# Reading a Nanobody Interface on a HpaII Family Restriction Endonuclease

The target is a HpaII family restriction endonuclease from Sphingobacteriaceae, possibly one domain of it: MYIFVTMLQGLKALYIVIRNGEAICFETNLRAFVRKFEEIEGESRNFDFFYRKFKRERLFKLTLSGKEYTFQKLL

The binder is a nanobody, a single antibody domain, and it starts as: EVQLVESGGGLVQPGGSLRLSCAASGRTDSTSLYGWFRQAPGKGRELVASILAKRPQTYYPDSVEGRFTISRDNAKRMVYLQMNSLRAEDTAVYYCAALVLDSGYTPTDYWGQGTQVTVSS

Backbone model:
Amino acid sequence: MYIFVTMLQGLKALYIVIRNGEAICFETNLRAFVRKFEEIEGESRNFDFFYRKFKRERLFKLTLSGKEYTFQKLL
Amino acid sequence: EVQLVESGGGLVQPGGSLRLSCAASGRTDSTSLYGWFRQAPGKGRELVASILAKRPQTYYPDSVEGRFTISRDNAKRMVYLQMNSLRAEDTAVYYCAALVLDSGYTPTDYWGQGTQVTVSS
């Protein structure tokens, strides 16, 4: 059981992105997550892209400017 | 595998401060996040702070924001929780936790044994 996820009764989601085995950022809100990712990495897809992706997949990969990222929704 | 051992709990007066420590050992290089959780008698376990293992980003729920600070020293394999302006409702067993996310799909978490914090007059 994922205790970070199941013990957060007031939170419905945790978004995190991994590159080369390192967690780059996380947020509990998708809009905040997309903003923070773009601030850190300098490039991103828009909110609607992530919204539609996470409706279908809890985990997906995306290559941006030659860098591969793994995006996860934990919850 | 990651082993975690908390220390620094104790009795403190309302308005006081306390610093918790968490010693991490084992394969800590794979850890993605560290967190502090607490569990008061008769209540569920709740997150009070988290920090990325290799970056400075932190998270706090509203109930502790501005009062609690998570930090880490990777060279010493230590995670800390500074608790200021303590209140009676902060009384709980505090747990250190580590979350390992790899390129696979199954996160793994590791937990310490807990340390008691009691805020009382």

Numbering is sequential along each chain, so binder positions do not follow an antibody scheme.

## The site

The nanobody covers a largely greasy face of the target. Strand residues L14, I16, I18, A23, I24, F26, L59 and L74 supply most of it. Charge sits at the edges, with E22 on a strand and K36 on a helix. Three variable loops, CDR1 to CDR3, do most of the touching, helped by framework residues such as F37 and W111.

Both the structures and the outcomes below are computed: models build each interface, and a score of it predicts the effect on binding. Nothing here is measured. Each mutant is compared with the baseline, the best design so far.

## Three loops across the strands

The first mutant changes Q to F at position 57 and Y to F at position 105. In CDR2, Q57 touches the target's C25, F26 and K36, and its side chain H-bonds to the backbone of F26. In CDR3, Y105 rests on L59. Is the Q57F, Y105F mutant predicted to weaken or strengthen the association of the binder with the target?

Prediction: it weakens it, so the baseline stays. Neither new side chain is placed reliably. F has no amide, so a likely cost is the H-bond from position 57, though the pair is not separated here.

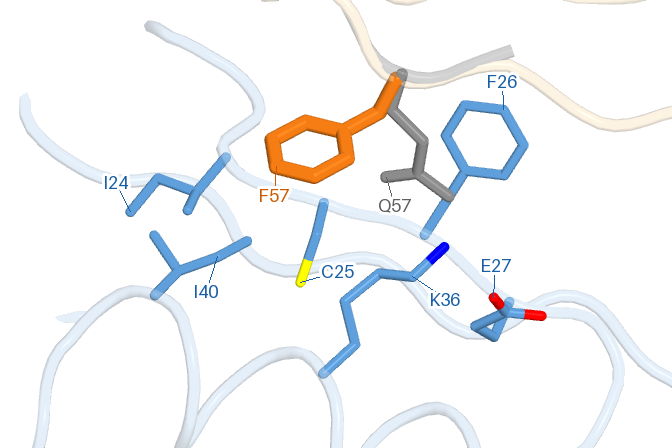
Close-up of Q57F, with the old side chain gray, the new one orange and target residues including C25, F26 and K36 blue. Throughout, dashed lines are the polar contacts of just the one model drawn; only those that persist from model to model count as bonds in the text.

Next comes L to I at position 33, in CDR1, where L33 sits against the target's F26. Could this mutation cost the binder some of its predicted grip on the target?

Prediction: no, the grip stays about as before, and the baseline is kept. I33 still touches F26 and also reaches F4. The two side chains are equally greasy and equal in size, which probably explains the small effect.

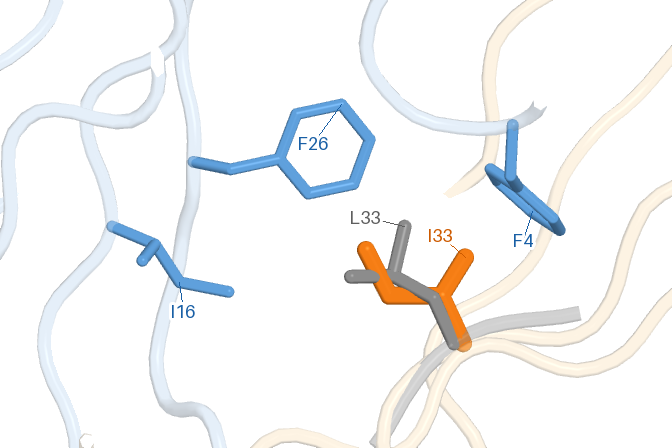
Close-up of L33I, with target residues F4, I16 and F26.

The next mutant combines S to R at position 32, G to N at position 35 and L to P at position 101. In CDR1, S32 only grazes I18 and A23, and G35 only grazes F4. In CDR3, L101 is buried against I16, I18 and L74. I'd be very thankful if you could tell me whether this mutant is predicted to lose or gain affinity relative to the baseline.

Prediction: it loses affinity, and the baseline stands. None of the three new residues has a dependable position in the model. Losing L101's greasy side chain may contribute, but three mutations arrive together and the blame cannot be assigned.

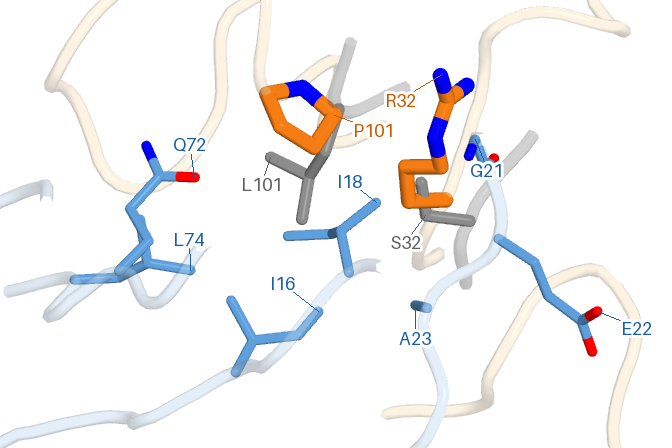
Close-up of L101P and S32R, with target residues including I16, I18, A23 and L74.

## The CDR3 tip and the CDR2 contacts

Now a single mutation, G to N at position 104, near the tip of CDR3. G104 just brushes the target's L59 and Q72. Is the G104N mutant predicted to weaken or strengthen the association?

Prediction: it strengthens it, and N104 enters the baseline. N104 itself still only brushes L59. The binder as a whole settles differently: S50 now meets F26, L52 meets I24 and Y105 meets I18, while F37 and A97 let go of F4 and L47 lets go of L8. The benefit may come through this shift, but the contacts do not settle it.

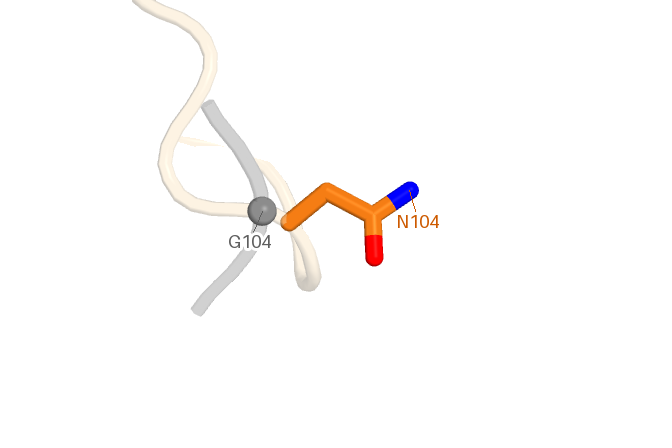
Close-up of G104N, where no target residue is close enough to be drawn.

On this new baseline, one mutant carries R to E at position 55, Y to N at position 59 and P to L at position 107. R55 forms a salt bridge with E22 and lies against I24. Y59, also in CDR2, touches F26 and T28, and P107 in CDR3 touches L74. Could these mutations cost the binder some of its predicted grip?

Prediction: yes, the grip loosens by a large margin, and the baseline is unchanged. The new side chains cannot be placed with confidence. E55 would bring a negative charge towards the negative E22, a plausible source of trouble, though the other two mutations may share in it.

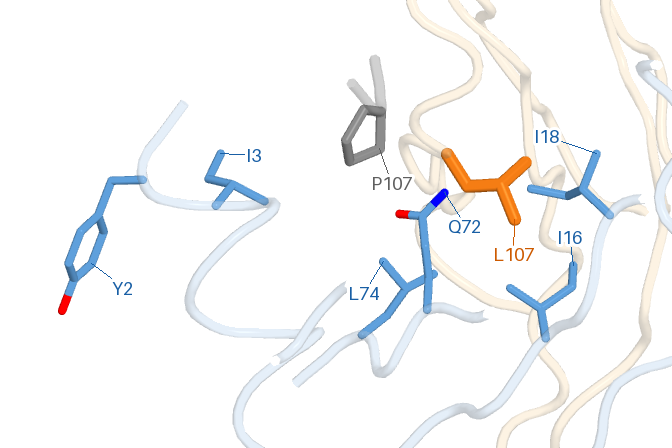
Close-up of P107L, with target residues including Y2, I3, I16 and L74.

L to F at position 52 is tested alone. L52 nestles among the target's A23, I24 and F26. I'd be very thankful if you could tell me whether the L52F mutant is predicted to lose or gain affinity relative to the baseline.

Prediction: it loses affinity, and heavily, so L52 stays. F52 has no reliable placement. Both residues are greasy, so polarity is not the issue; the larger ring may simply lack room.

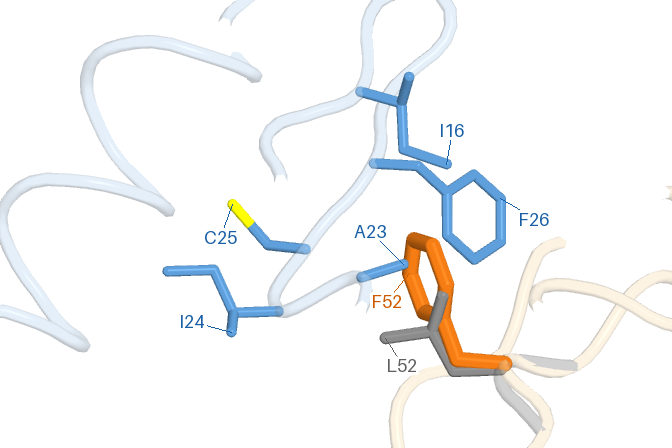
Close-up of L52F, laid onto the earlier design's pose, with target residues including A23, I24 and F26.

## The CDR1 edge and the CDR3 flank

The next mutant has D to S at position 29 and Y to F at position 34. Both residues lie in CDR1, and neither holds a lasting contact with the target. Is the D29S, Y34F mutant predicted to weaken or strengthen the association?

Prediction: it does neither to any clear degree, and the baseline is kept. S29 and F34 remain out of contact. Elsewhere, D109 picks up F4 and W111 drops M7. Residues that do not touch the target would be expected to matter little.

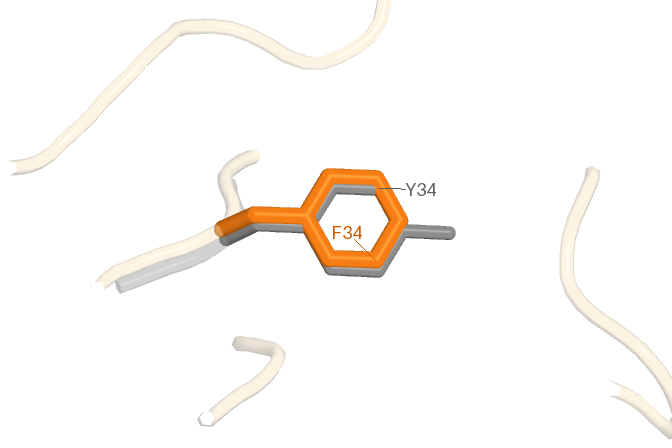
Close-up of Y34F, where no target residue is close enough to be drawn.

R to L at position 55 is now paired with P to I at position 107. As before, R55 bridges to E22 and lies on I24, while P107 touches L74. Could the R55L, P107I mutant cost the binder some of its predicted grip?

Prediction: yes, the grip loosens greatly, and neither mutation is kept. The model is unsure where both new residues go. L has no charge to answer E22, so the lost salt bridge is a reasonable suspect, with I107 not ruled out.

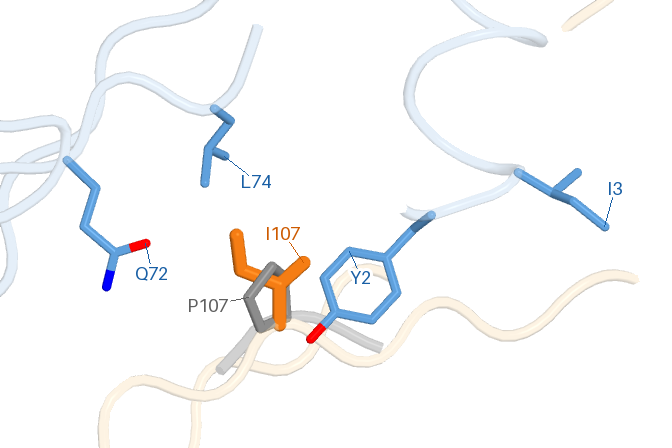
Close-up of P107I, with target residues Y2, I3, Q72 and L74.

Q to F at position 57 returns, this time with L to V at position 99 in CDR3. Q57 still touches C25, F26 and K36 and H-bonds to F26's backbone; L99 merely skims L74. I'd be very thankful if you could tell me whether this mutant is predicted to lose or gain affinity relative to the baseline.

Prediction: it loses a great deal of affinity, and the baseline holds. Neither replacement settles into a trustworthy position. Once more F cannot supply the amide's H-bond. Since L99 had little contact to lose, position 57 is the likelier culprit, but not a proven one.

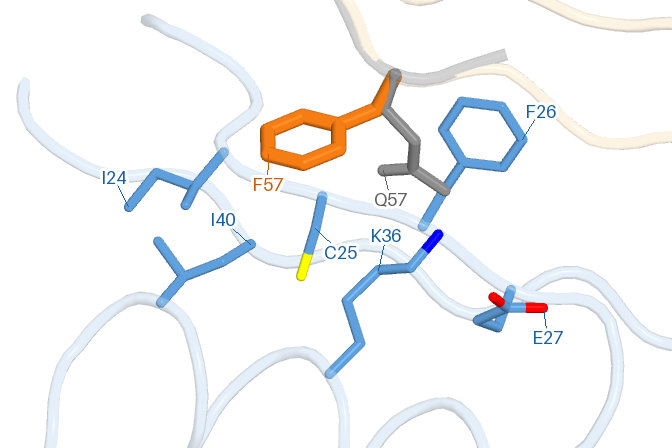
Close-up of Q57F in the Q57F, L99V mutant, with target residues including C25, F26 and K36.

Another pair joins L to V at position 33 with Y to W at position 105. L33 rests on F26. Y105 is busier: it touches I18, L59 and T70, H-bonds to K61 and T70, and H-bonds to Q72 through its own backbone. Is the L33V, Y105W mutant predicted to weaken or strengthen the association?

Prediction: it weakens it severely, so the baseline remains. Neither V33 nor W105 is confidently positioned. W is bulkier than Y and may not fit the same space, while V is smaller than L; the pair leaves their shares unknown.

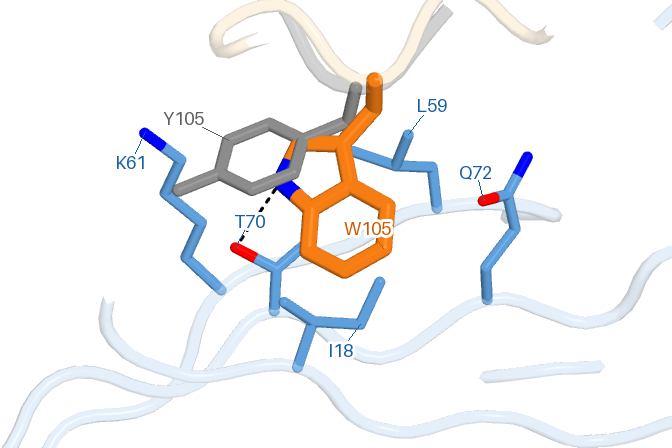
Close-up of Y105W, with target residues I18, L59, K61, T70 and Q72.

## Positions 50 and 107, and their neighbors

The next mutant changes S to F at position 50 in CDR2 and P to R at position 107 in CDR3. S50 touches F26, and P107 touches L74. Could these mutations cost the binder some of its predicted grip?

Prediction: no, the grip tightens by a large margin, and both mutations join the baseline. F50 now covers L11, L14 and F26, and R107 keeps L74 while its side chain H-bonds to that residue's backbone. L33 also gains I16, while L52 gives up A23 and I24. A large aromatic ring suits a greasy patch better than a small polar S, a likely part of the gain, though R107 arrives with it.

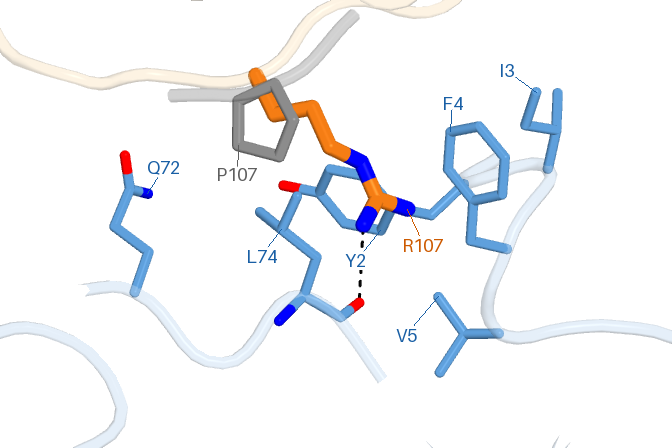
Close-up of P107R, with target residues including Y2, I3, F4 and L74.

On this baseline, L to F at position 33, R to K at position 55 and R to T at position 107 come together. L33 touches I16 and F26, R55 holds E22 and I24, and R107 has the L74 contacts just described. I'd be very thankful if you could tell me whether this mutant is predicted to lose or gain affinity relative to the baseline.

Prediction: it loses affinity by a wide margin, and all three mutations are dropped. F33 keeps both partners, and K55 even keeps the salt bridge. T107, however, only grazes Y2, and the binder shifts, with Y105 leaving I18. T is shorter than R and uncharged, so position 107 may be the weak point, but no mutation is isolated.

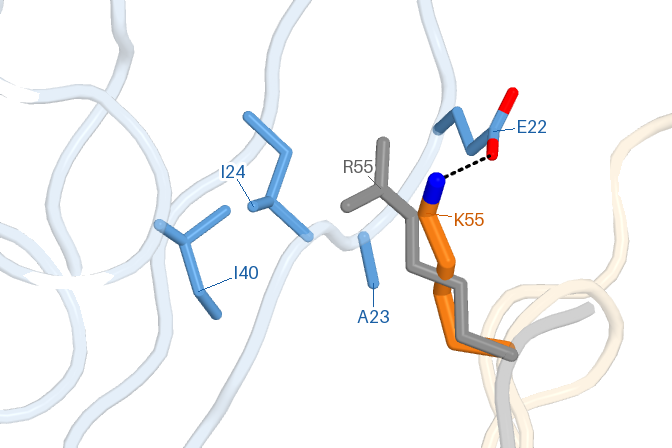
Close-up of R55K, with target residues E22, A23, I24 and I40.

Now S to V at position 32 appears with L to V at position 99. S32 lightly brushes I16 and A23, and L99 lies against L74. Is the S32V, L99V mutant predicted to weaken or strengthen the association?

Prediction: it does neither clearly, and the baseline is retained. V32 takes firmer hold of I16 and A23, whereas V99 loses touch with the target. A greasy contact gained on one side may offset one lost on the other.

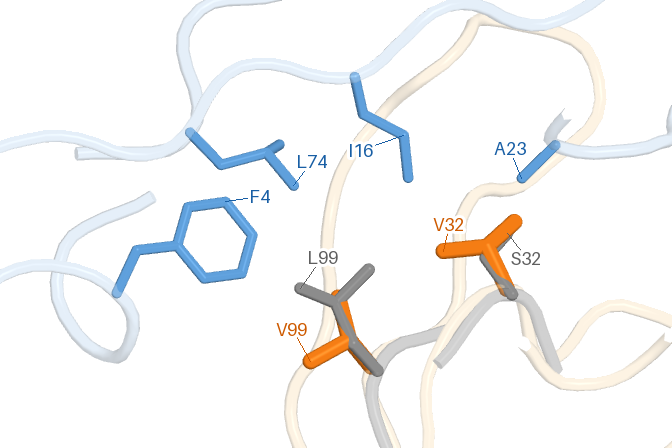
Close-up of S32V and L99V, with target residues F4, I16, A23 and L74.

## CDR2 beside F26 and K36

Q to Y at position 57 is combined with Y to M at position 59. Q57 has its familiar contacts with C25, F26 and K36 and its H-bond to F26's backbone, while Y59 touches F26 and T28. Could the Q57Y, Y59M mutant cost the binder some of its predicted grip?

Prediction: yes, the grip loosens, and the baseline stands. M59 keeps both partners, but Y57 swaps all of Q57's contacts for I40. L52 regains A23 and I24, evidently without making up the difference. The missing H-bond at position 57 is the more visible loss.

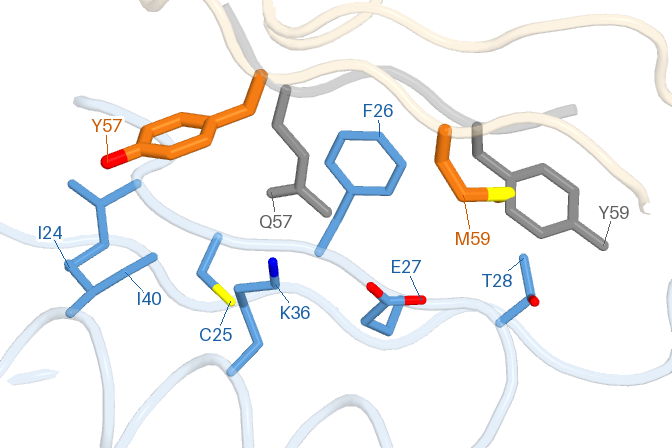
Close-up of Q57Y and Y59M, with target residues including F26, T28, K36 and I40.

The next mutant has F to Y at position 50 and L to F at position 52. F50 covers L11, L14 and F26, and L52 touches F26. I'd be very thankful if you could tell me whether it is predicted to lose or gain affinity relative to the baseline.

Prediction: it loses affinity on a large scale, and neither mutation is kept. Both new side chains are poorly defined in the model. L52F already fared very badly alone, on an earlier baseline, so its size is again suspect; the effect of Y50 cannot be read from this pair.

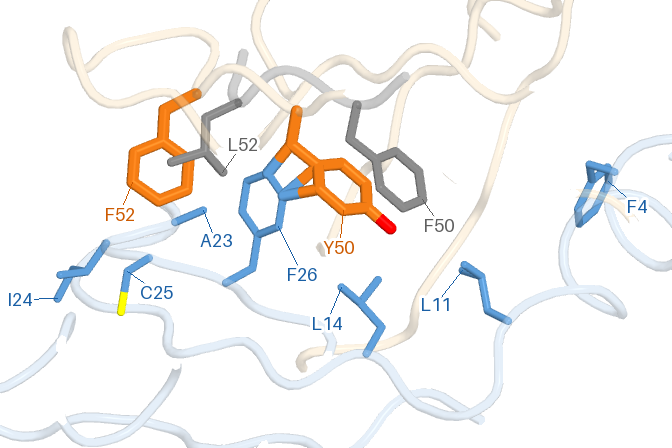
Close-up of F50Y and L52F, with target residues including L11, L14, I24 and F26.

Q to W at position 57 is tried by itself, against the same Q57 contacts. Is the Q57W mutant predicted to weaken or strengthen the association?

Prediction: it weakens it strongly, and Q57 stays. W57 still touches C25 and K36 but loses F26, along with the H-bond to its backbone. L52 gains A23, which does not rescue the mutant. The bulky ring appears to be a poor substitute for the compact, polar amide.

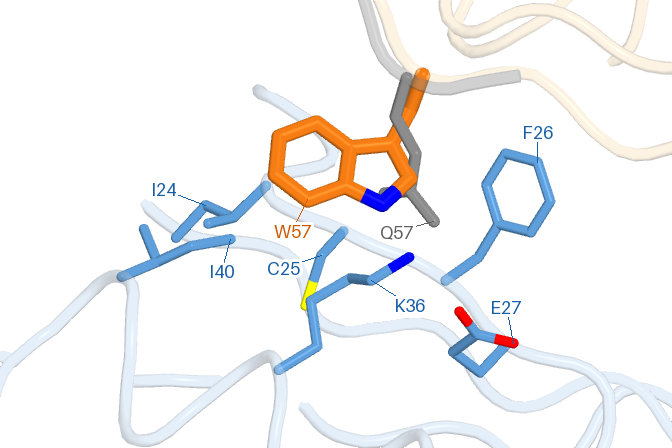
Close-up of Q57W, with target residues including C25, F26, K36 and I40.

## The CDR3 tip and its surroundings

Three neighboring mutations come next: S to Q at position 103, Y to F at position 105 and T to I at position 106. S103 and T106 have no lasting target contact. Y105 touches I18, L59, T70 and Q72, H-bonds to T70, and H-bonds to Q72 through its backbone. Could they cost the binder some of its predicted grip?

Prediction: no, the grip tightens, and all three join the baseline. F105 keeps only L59, and Q103 just skims G21. I106 reaches I16 and L74, and its backbone H-bonds to Q72. N104 now meets I18, and its side chain H-bonds to the backbones of N20 and G21. R107 loses its H-bond to L74. Greasy I106 against I16 and L74 is a sensible source of gain, but the three are not separated.

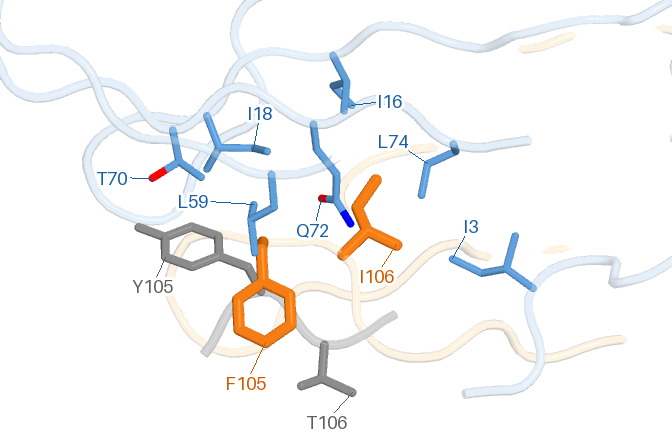
Close-up of Y105F and T106I, with target residues including I16, L59, Q72 and L74.

The following mutant holds K to R at position 54, N to L at position 104 and D to F at position 109. K54 touches E22, N104 has the I18 contact and H-bonds just described, and D109 skims I3 and F4. I'd be very thankful if you could tell me whether this mutant is predicted to lose or gain affinity relative to the baseline.

Prediction: it loses affinity, and the baseline is unchanged. R54 still touches E22 and F109 still skims F4, but L104 has no lasting contact. L cannot make N's side-chain H-bonds, which probably matters, although the mutations are tested together.

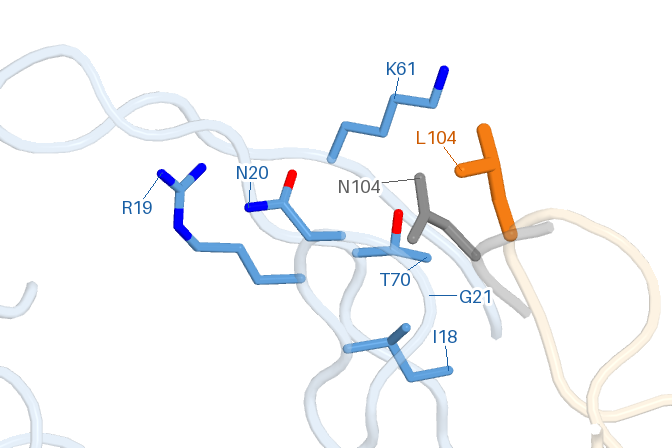
Close-up of N104L, with target residues including I18, N20 and G21.

L to F at position 33 returns with F to I at position 50. L33 touches I16 and F26; F50 touches L14 and F26. Is the L33F, F50I mutant predicted to weaken or strengthen the association?

Prediction: it weakens it, and neither mutation is carried forward. F33 moves onto L14, I16 and L74, leaving F26, while I50 keeps both of its partners. N104 loses I18. The contacts alone do not explain the result.

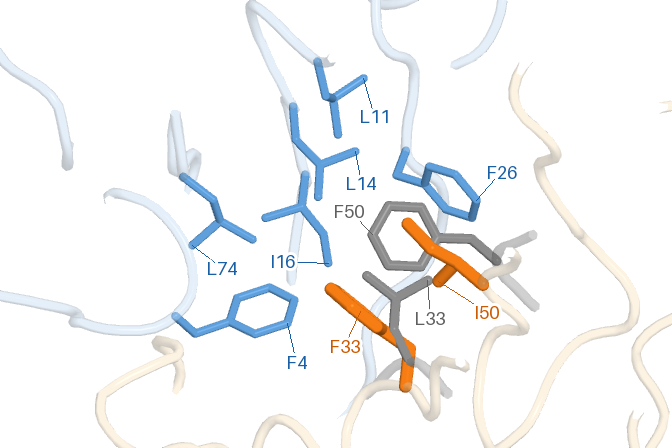
Close-up of L33F and F50I, with target residues including L14, I16, F26 and L74.

The overall best is therefore the baseline with S50F, S103Q, G104N, Y105F, T106I and P107R, predicted to bind far better than the start: EVQLVESGGGLVQPGGSLRLSCAASGRTDSTSLYGWFRQAPGKGRELVAFILAKRPQTYYPDSVEGRFTISRDNAKRMVYLQMNSLRAEDTAVYYCAALVLDQNFIRTDYWGQGTQVTVSS

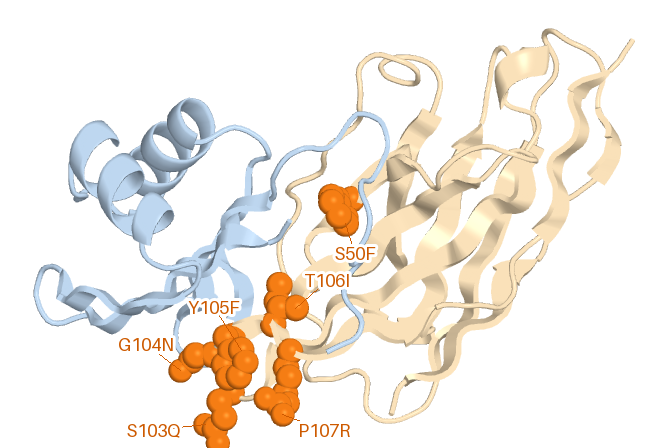
The whole final complex, with the target pale blue, the binder pale orange and the side chains that differ from the start shown as orange spheres.

## What this target wants from a binder

The predictions favor a greasy center with a few exact polar contacts around it. At position 52, L is preferred, and F fails badly even alone. Position 33 accepts L or I about equally; V and F appear only in losing combinations. At position 50, F belongs to a strongly improved pair, while Y and I appear only in losing ones.

Position 57 calls for Q, whose side chain reaches F26's backbone. F, Y and W all accompany losses, and W does so alone. Beside it, R55 answers the acidic E22. E, L and K there all sit in heavily losing mutants, so keeping R is the cautious choice, even though K preserves the salt bridge in the model.

In CDR3, N at position 104 is the clearest gain, helping by itself; L there comes with a loss. I106 adds greasy contact within an improved trio. F at position 105 appears in both a losing and a winning mutant, so it seems tolerable in the right setting, while W is seen only in a loss. R107 enters with F50, but its H-bond is absent from the final model, leaving its own value uncertain.

What to avoid, then, is aromatic bulk at positions 52 and 57, and a negative charge facing E22. Positions 29 and 34, away from the target, offer little to gain from the mutations tried.